# Shaping a minibinder against a GNAT family acetyltransferase

Target, a GNAT family acetyltransferase: MTYGVRWAHSDEASSVADLLSAFHREFDAPTPEHAVLTDRVTQLLRQDTTWALVAGKPACALALVTVRTNVWHPGGVALLDELYVAPDRRGQGIGSAMMTELARRVRAEGIGLLEVNVDEPDVDAIRFYERHCFLASEPGSSDRAFYLWQEFCAGRMRP

Starting binder, 74 residues: SDEETVREYVRLGLVTEEQAARHEPIAYIEDRDGNLLSVIVLARYPGEEDEDPAEPVVIPATDPRLIAYLAALQ

Structure prediction before any mutation:
């Protein structure tokens, strides 16, 4: 199976929005209207701190990343916000290829930490990230950190 | 097929026999215009959950052996 992996730019925001919508539909999550989502993605991709990596033509996979400043990592911290491969393209190494290129860019830009949040019951995702050298606990400890969140009235759309 | 391509990469010295035994899926990293930047040879489909992950093999598009191979495919 042959596929290309590339960094998407704001002129590809519609394709990125399509993949985000497909991801949400797979899990029955509410999704903004396509035009709204495309506009949000366009604005984000014009910033140096939002990256989109896509695979395939037409695009069948997406990694969406936010880079933030951080007091402990002078080059910043990258958070993998979304990782999605279309169901009929899974099992072909596409996720692994995107993670490999993401790691390359993180290193090339001097970013000191790459993060992802994973639901505890999603054992397959946890295994995938562990194969890509993500840690769920400090070395020498079995204690895990929890992702905790609080929404406010003007917050994001809920599932 | 990716298997045929990995065998050619071994013949050309782009990957070792040991690497080929643990890798098969091929990905192409491209710039925004579709130009090749590198080829990634990934670990084989993980059918066994307790295997250690293999490091991917990254072949830059500037490797003369890869350039010659790709030119010959046209």
């Amino acid at each position: 199976m042959t596929y290309g992996v590339r960094w998407a730019h704001s002129d590809e925001a519609s394709s990125v929005a399509d993949l985000l919508s497909a991801f949400h539909r797979e899990f029955d999550a509410p999704t903004p209207e396509h035009a709204v989502l495309t506009d949000r993605v366009t604005q984000l991709l014009r910033q140096d701190t939002t990256w989109a990596l896509v695979a395939g033509k037409p695009a069948c996979a997406l990694a969406l990343v936010t880079v933030r400043t951080n007091v402990w990592h002078p080059g910043g911290v990258a958070l993998l916000d979304e990782l999605y491969v279309a169901p009929d393209r899974r099992g072909q190494g596409i996720g692994s290829a995107m993670m490999t290129e993401l790691a390359r860019r993180v290193r090339a830009e001097g970013i000191g930490l790459l993060e992802v949040n994973v639901d505890e019951p999603d054992v397959d995702a946890i295994r995938f990230y562990e194969r890509h050298c993500f840690l769920a606990s400090e070395p020498g400890s079995s204690d895990r950190a929890f992702y905790l969140w609080q929404e406010f009235c003007a917050g994001r759309m809920r599932p | 097929s990716d298997e045929e391509t990995v065998r050619e990469y071994v013949r050309l010295g782009l990957v070792t026999e040991e690497q080929a035994a643990r890798h098969e899926p091929i990905a192409y990293i491209e710039d925004r215009d579709g130009n090749l930047l590198s080829v990634i040879v990934l670990a084989r489909y993980p059918g066994e959950e307790d295997e250690d992950p293999a490091e991917p093999v990254v072949i830059p598009a500037t490797d003369p052996r890869l350039i010659a191979y790709l030119a010959a495919l046209q």

The site comprises the target's N-terminal strand, a loop around G91, and helices bearing T100 and R131. The binder's first strand pairs with the target strand, while its other strands and a long loop meet the rest. All structures and outcomes here are computed predictions, untested by experiment. Each trial edits the reference, the best binder so far.

## The paired strand and its flanks

Trial 1 changes R to K at position 32, a loop residue resting against target H9. The edit is predicted to be tolerated but is not kept. Lysine, also long and positive, preserves that contact, although binder D2 loses its hydrogen bond to target M1.

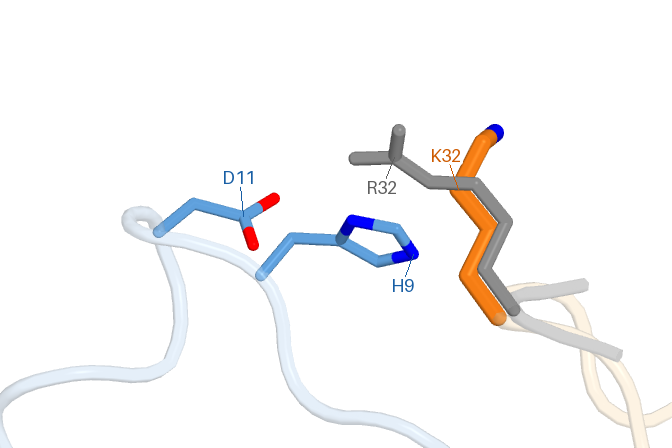
R to K at position 32 near target H9 and D11, with the old side chain gray, the new one orange and target residues blue. Here and below, any dashes link polar atoms that lie close in one sampled model; some don't hold up in repeat predictions, and the text doesn't count them.

Trial 2 combines A to L at position 27 with I to L at position 40. These strand residues touch target Y3 and T100, respectively. The pair is predicted to be severely damaging, and no reliable complex emerges. Leucine may overfill the alanine's space, but either edit could be responsible.

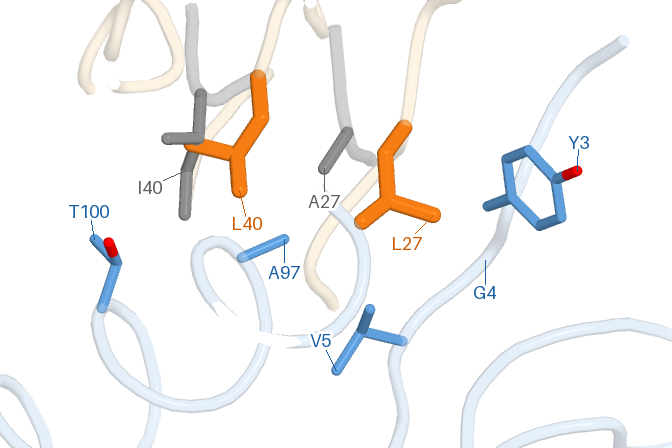
Leucines at positions 27 and 40, with target Y3, V5, A97 and T100.

Trial 3 makes P to Y at position 25, which grazes target Q92, and P to G at position 46, which lies against target R131. The modelled interaction is essentially unchanged. Y25 covers target M1 and G91 to G93 and hydrogen-bonds to the G91 backbone, but G46 and binder Y45 lose their contacts. Gains and losses may cancel.

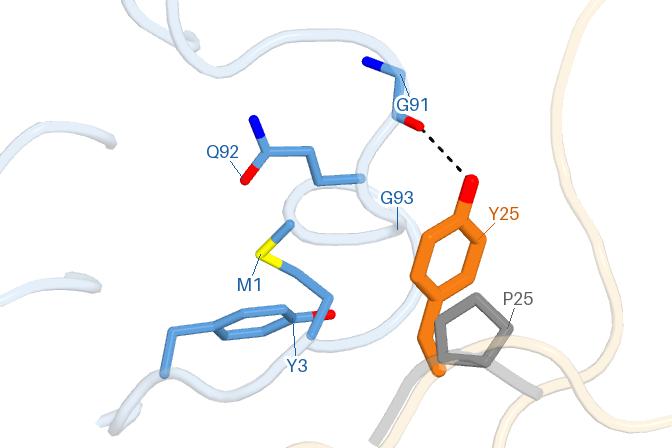
P to Y at position 25, with target M1, Y3 and G91 to G93.

Trial 4 makes P to A at position 25 and I to M at position 26, which only brushes target M1 and Y3. The modelled interaction gets stronger, and this design becomes the reference. A25 packs against target M1 and Y3, and M26 forms backbone hydrogen bonds with both. Removing proline may let the strand pair further, though neither edit is tested alone.

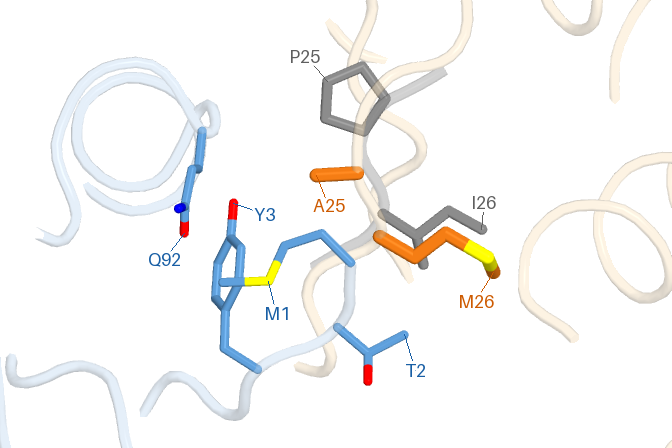
P to A at position 25 and I to M at position 26, with target M1 to Y3 and Q92.

Trial 5 pairs D to N at position 2, a helix residue bonded to the backbone of target M1, with A to R at position 27, beside target Y3. The modelled interaction gets much weaker, leaving no dependable binding arrangement. A bulky, charged arginine plausibly disrupts the strand packing, although N2 may contribute.

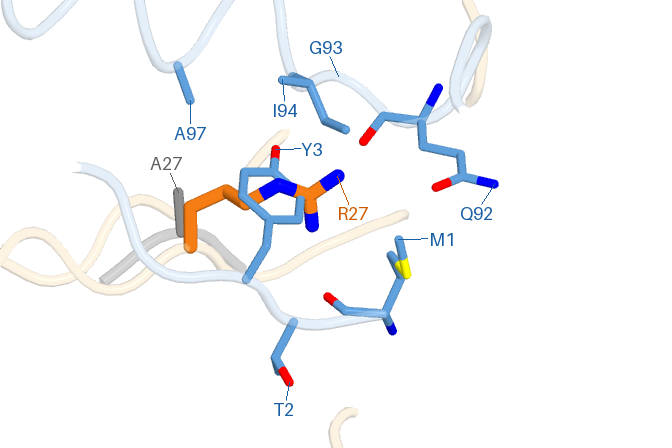
A to R at position 27, overlaid on the reference structure near target Y3, I94 and A97.

Trial 6 changes M to Y at position 26, whose backbone pairs with target M1 and Y3, and P to Q at position 56, against target T100. The prediction hardly moves, so the reference stays. Y26 retains the pairing and touches target T2, while Q56 hydrogen-bonds to target S96 and T100. These polar bonds may simply replace bonds to water.

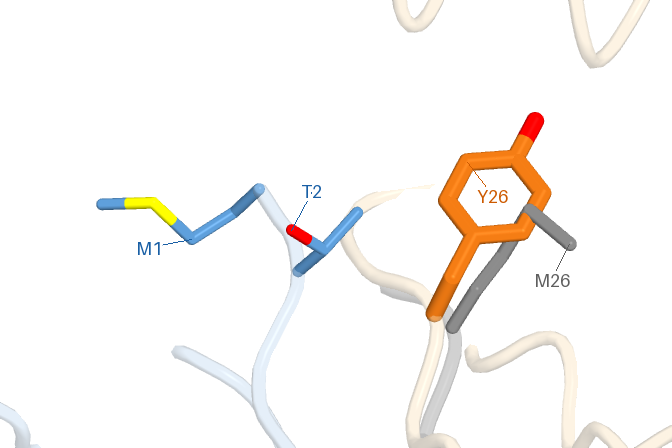
M to Y at position 26, beside target M1 and T2.

Trial 7 changes E to Y at position 30. The glutamate pairs with target V5 through its backbone and forms a salt bridge with target K57. The modelled interaction gets much stronger, giving a new reference. Y30 packs on target R6 and extends the backbone pairing to W7, which binder R32 now touches too. Tyrosine suits β-strands and offers arginine a flat face, which probably outweighs the lost salt bridge.

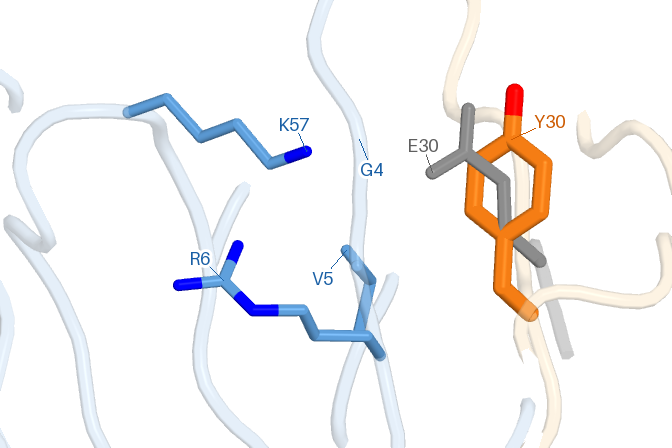
E to Y at position 30, with target V5, R6 and K57.

## The long loop and the middle of the strand

Trial 8 changes A to E at position 54, a loop residue in light contact with target S96, R131 and H132. The edit is predicted to be neutral and is set aside. E54 forms a salt bridge with target R131, but binder D52 loses its backbone bond to that arginine and binder L42 leaves target A97, perhaps offsetting the gain.

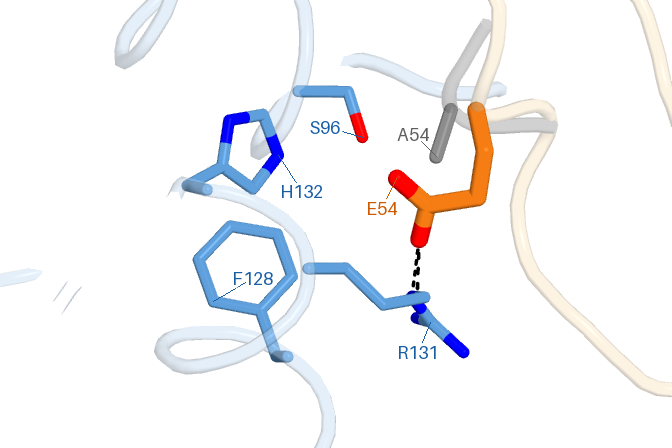
A to E at position 54, with target S96, F128, R131 and H132.

Trial 9 makes I to Y at position 29, which packs on target V5 and E101, and D to S at position 52, which contacts target G91 and R131. Predicted binding deteriorates sharply, with no credible placement of the binder. Tyrosine may be too large where the strand meets the target helix, but the loop edit could also matter.

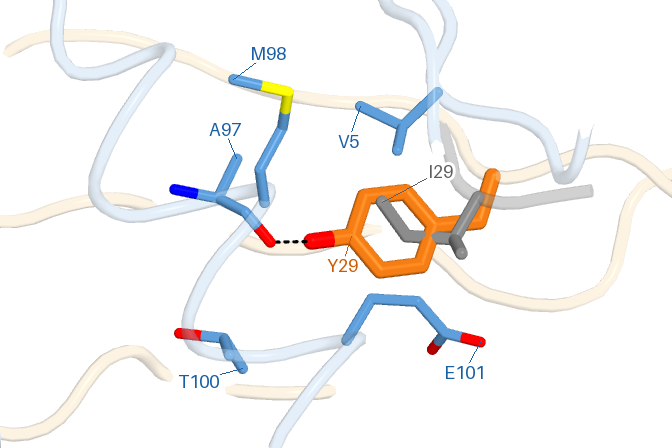
I to Y at position 29, with target V5, A97, T100 and E101.

Trial 10 combines A to E at position 27, against target Y3, with D to E at position 31, which skims target W7. Together they are predicted to be highly damaging, and the model finds no convincing complex. The edit at 31 is conservative, so suspicion falls on placing a larger, charged group at 27.

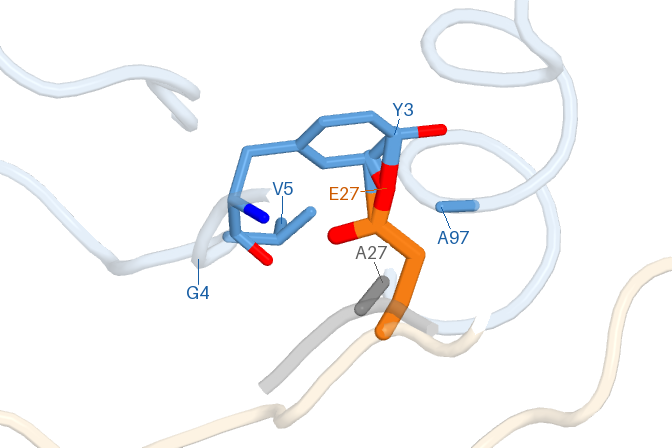
A to E at position 27, with target Y3, G4, V5 and A97.

Trial 11 makes A to P at position 25, against target Y3, and E to L at position 51, which forms a salt bridge with target R127. The modelled interaction is far weaker and its geometry uncertain. Proline may hinder strand pairing, and leucine cannot form the bridge. Yet the starting binder docks with P25, so proline alone is an incomplete explanation.

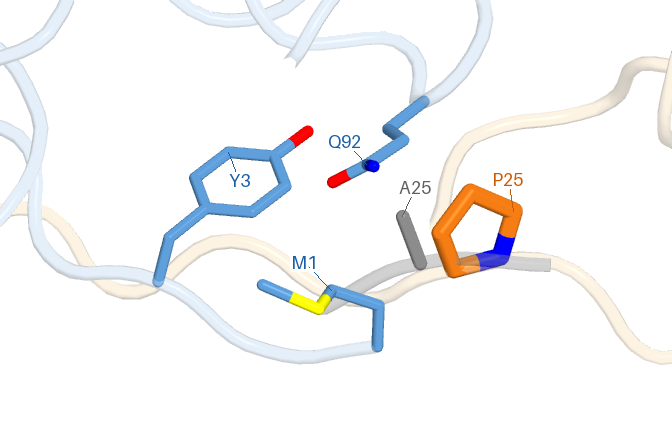
A to P at position 25, with target M1, Y3 and Q92.

Trial 12 changes Y to M at position 28 and E to Q at position 51. Y28 packs on target T2 and pairs with Y3 and V5, while E51 bridges to target R127. The edits are predicted to be tolerated, without displacing the reference. M28 keeps the backbone bonds but loses target T2, and Q51 touches target R127 and hydrogen-bonds to R131. Neither the ring nor this charge appears essential.

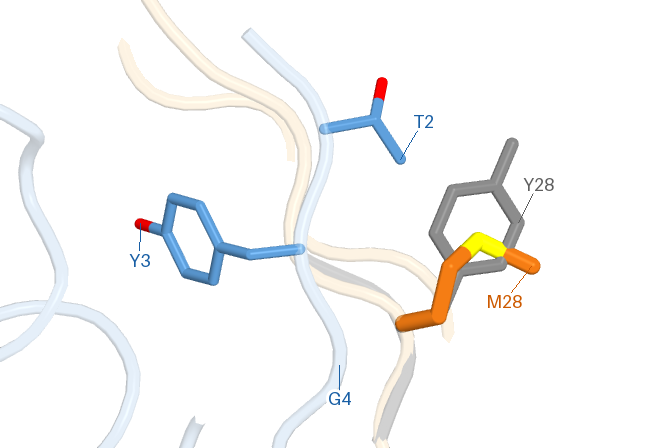
Y to M at position 28, with target T2, Y3 and G4.

Trial 13 makes A to T at position 25 and Y to T at position 28, which pack on target Y3 and T2, respectively. The modelled interaction gets weaker. T25 adds a hydrogen bond to the backbone of target Q92, and T28 stays paired but loses target T2. Methionine loses that contact too, so the contacts do not explain the decline.

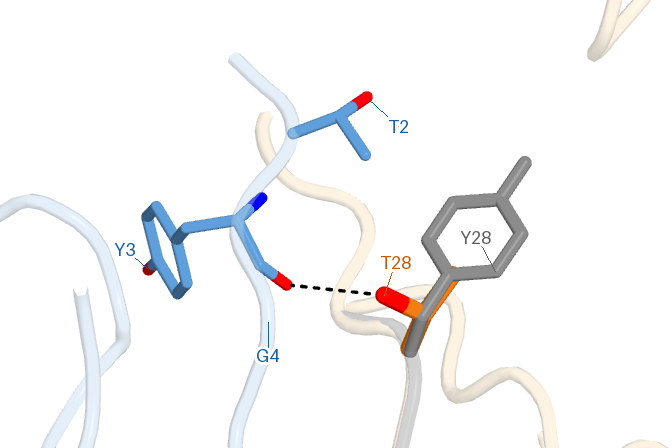
Y to T at position 28, with target T2, Y3 and G4.

## Along the strand from target M1 to H9

Trial 14 makes E to I at position 24 and M to I at position 26. Both old residues form backbone bonds with target M1, and M26 also with Y3. The pair is predicted to be advantageous and is carried forward. I24 trades its backbone bond for packing on target Q92, while the restored I26 keeps its pairing. Binder E51 loses its bridge to target R127. The β-branched isoleucines may steady the strand, though their contributions cannot be separated.

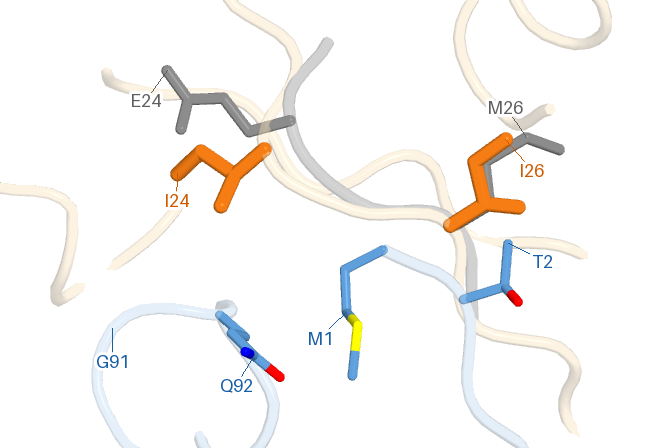
E to I at position 24 and M to I at position 26, with target M1, T2, G91 and Q92.

Trial 15 combines A to V at position 27, against target Y3, with I to K at position 29, against target V5 and E101. The modelled interaction gets much weaker, with no trustworthy docking. Lysine might complement target E101, but it probably fits poorly beside nonpolar V5. Even valine may also crowd position 27.

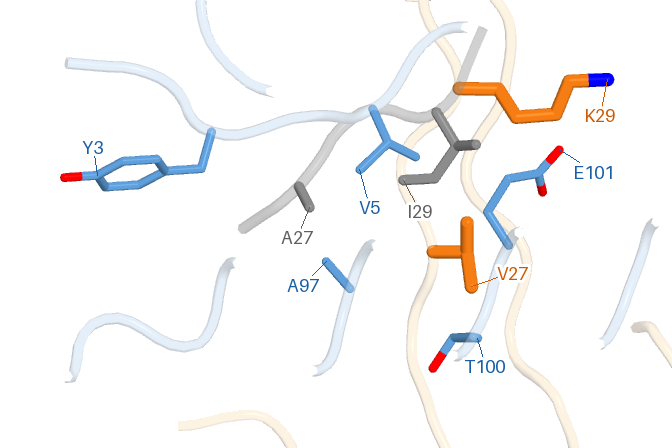
A to V at position 27 and I to K at position 29, with target Y3, V5, A97 and E101.

Trial 16 returns to R to K at position 32, where arginine now packs on target W7 and H9 and hydrogen-bonds to H9. Predicted binding again holds level, and arginine stays. Lysine lies against target W7 and A8 without the H9 bonds, suggesting that those bonds are dispensable.

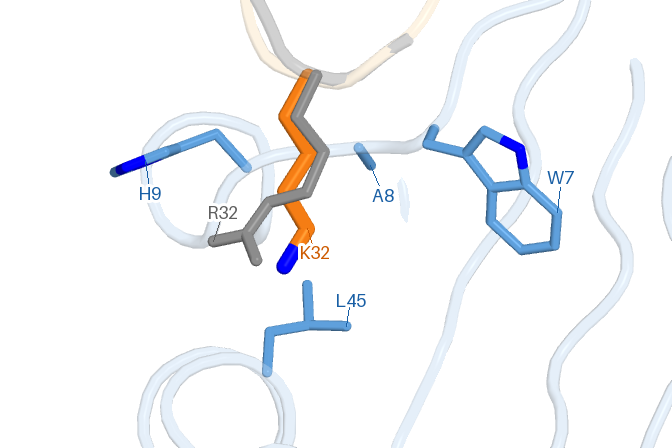
R to K at position 32, with target W7, A8 and H9.

## What the target wants from a binder

The best design, from trial 14, is predicted to bind far better than the start and differs from it by I24, A25 and Y30.

Final binder: SDEETVREYVRLGLVTEEQAARHIAIAYIYDRDGNLLSVIVLARYPGEEDEDPAEPVVIPATDPRLIAYLAALQ

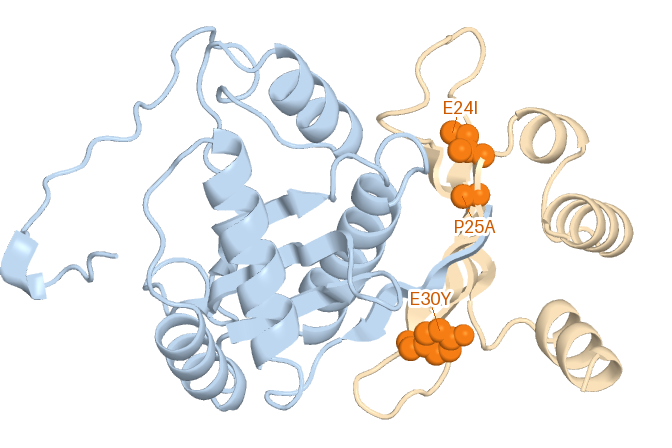
The final complex, with the target pale blue, the binder pale orange and side chains that differ from the start as orange spheres.

The predictions favor a binder strand whose backbone, at positions 26, 28 and 30, pairs with the target from M1 to W7. The clearest side-chain preference is tyrosine at 30, against target R6. Isoleucine at 24 and alanine at 25 are also favored, each as part of a paired edit. Position 26 accepts isoleucine, methionine or tyrosine, 28 accepts tyrosine or methionine, and 32 accepts arginine or lysine.

Binder I40, L42 and P56 supply nonpolar packing on the target helix around A97 and T100. The acidic loop meets target R127 and R131, but an extra salt bridge there brings no predicted gain.

The models favor keeping small A27 and nonpolar I29, and avoiding larger or charged replacements. Every variant at either position loses its reliable fit, although each also carries another edit. Proline at 25 with leucine at 51, and threonines at both 25 and 28, are likewise disfavored.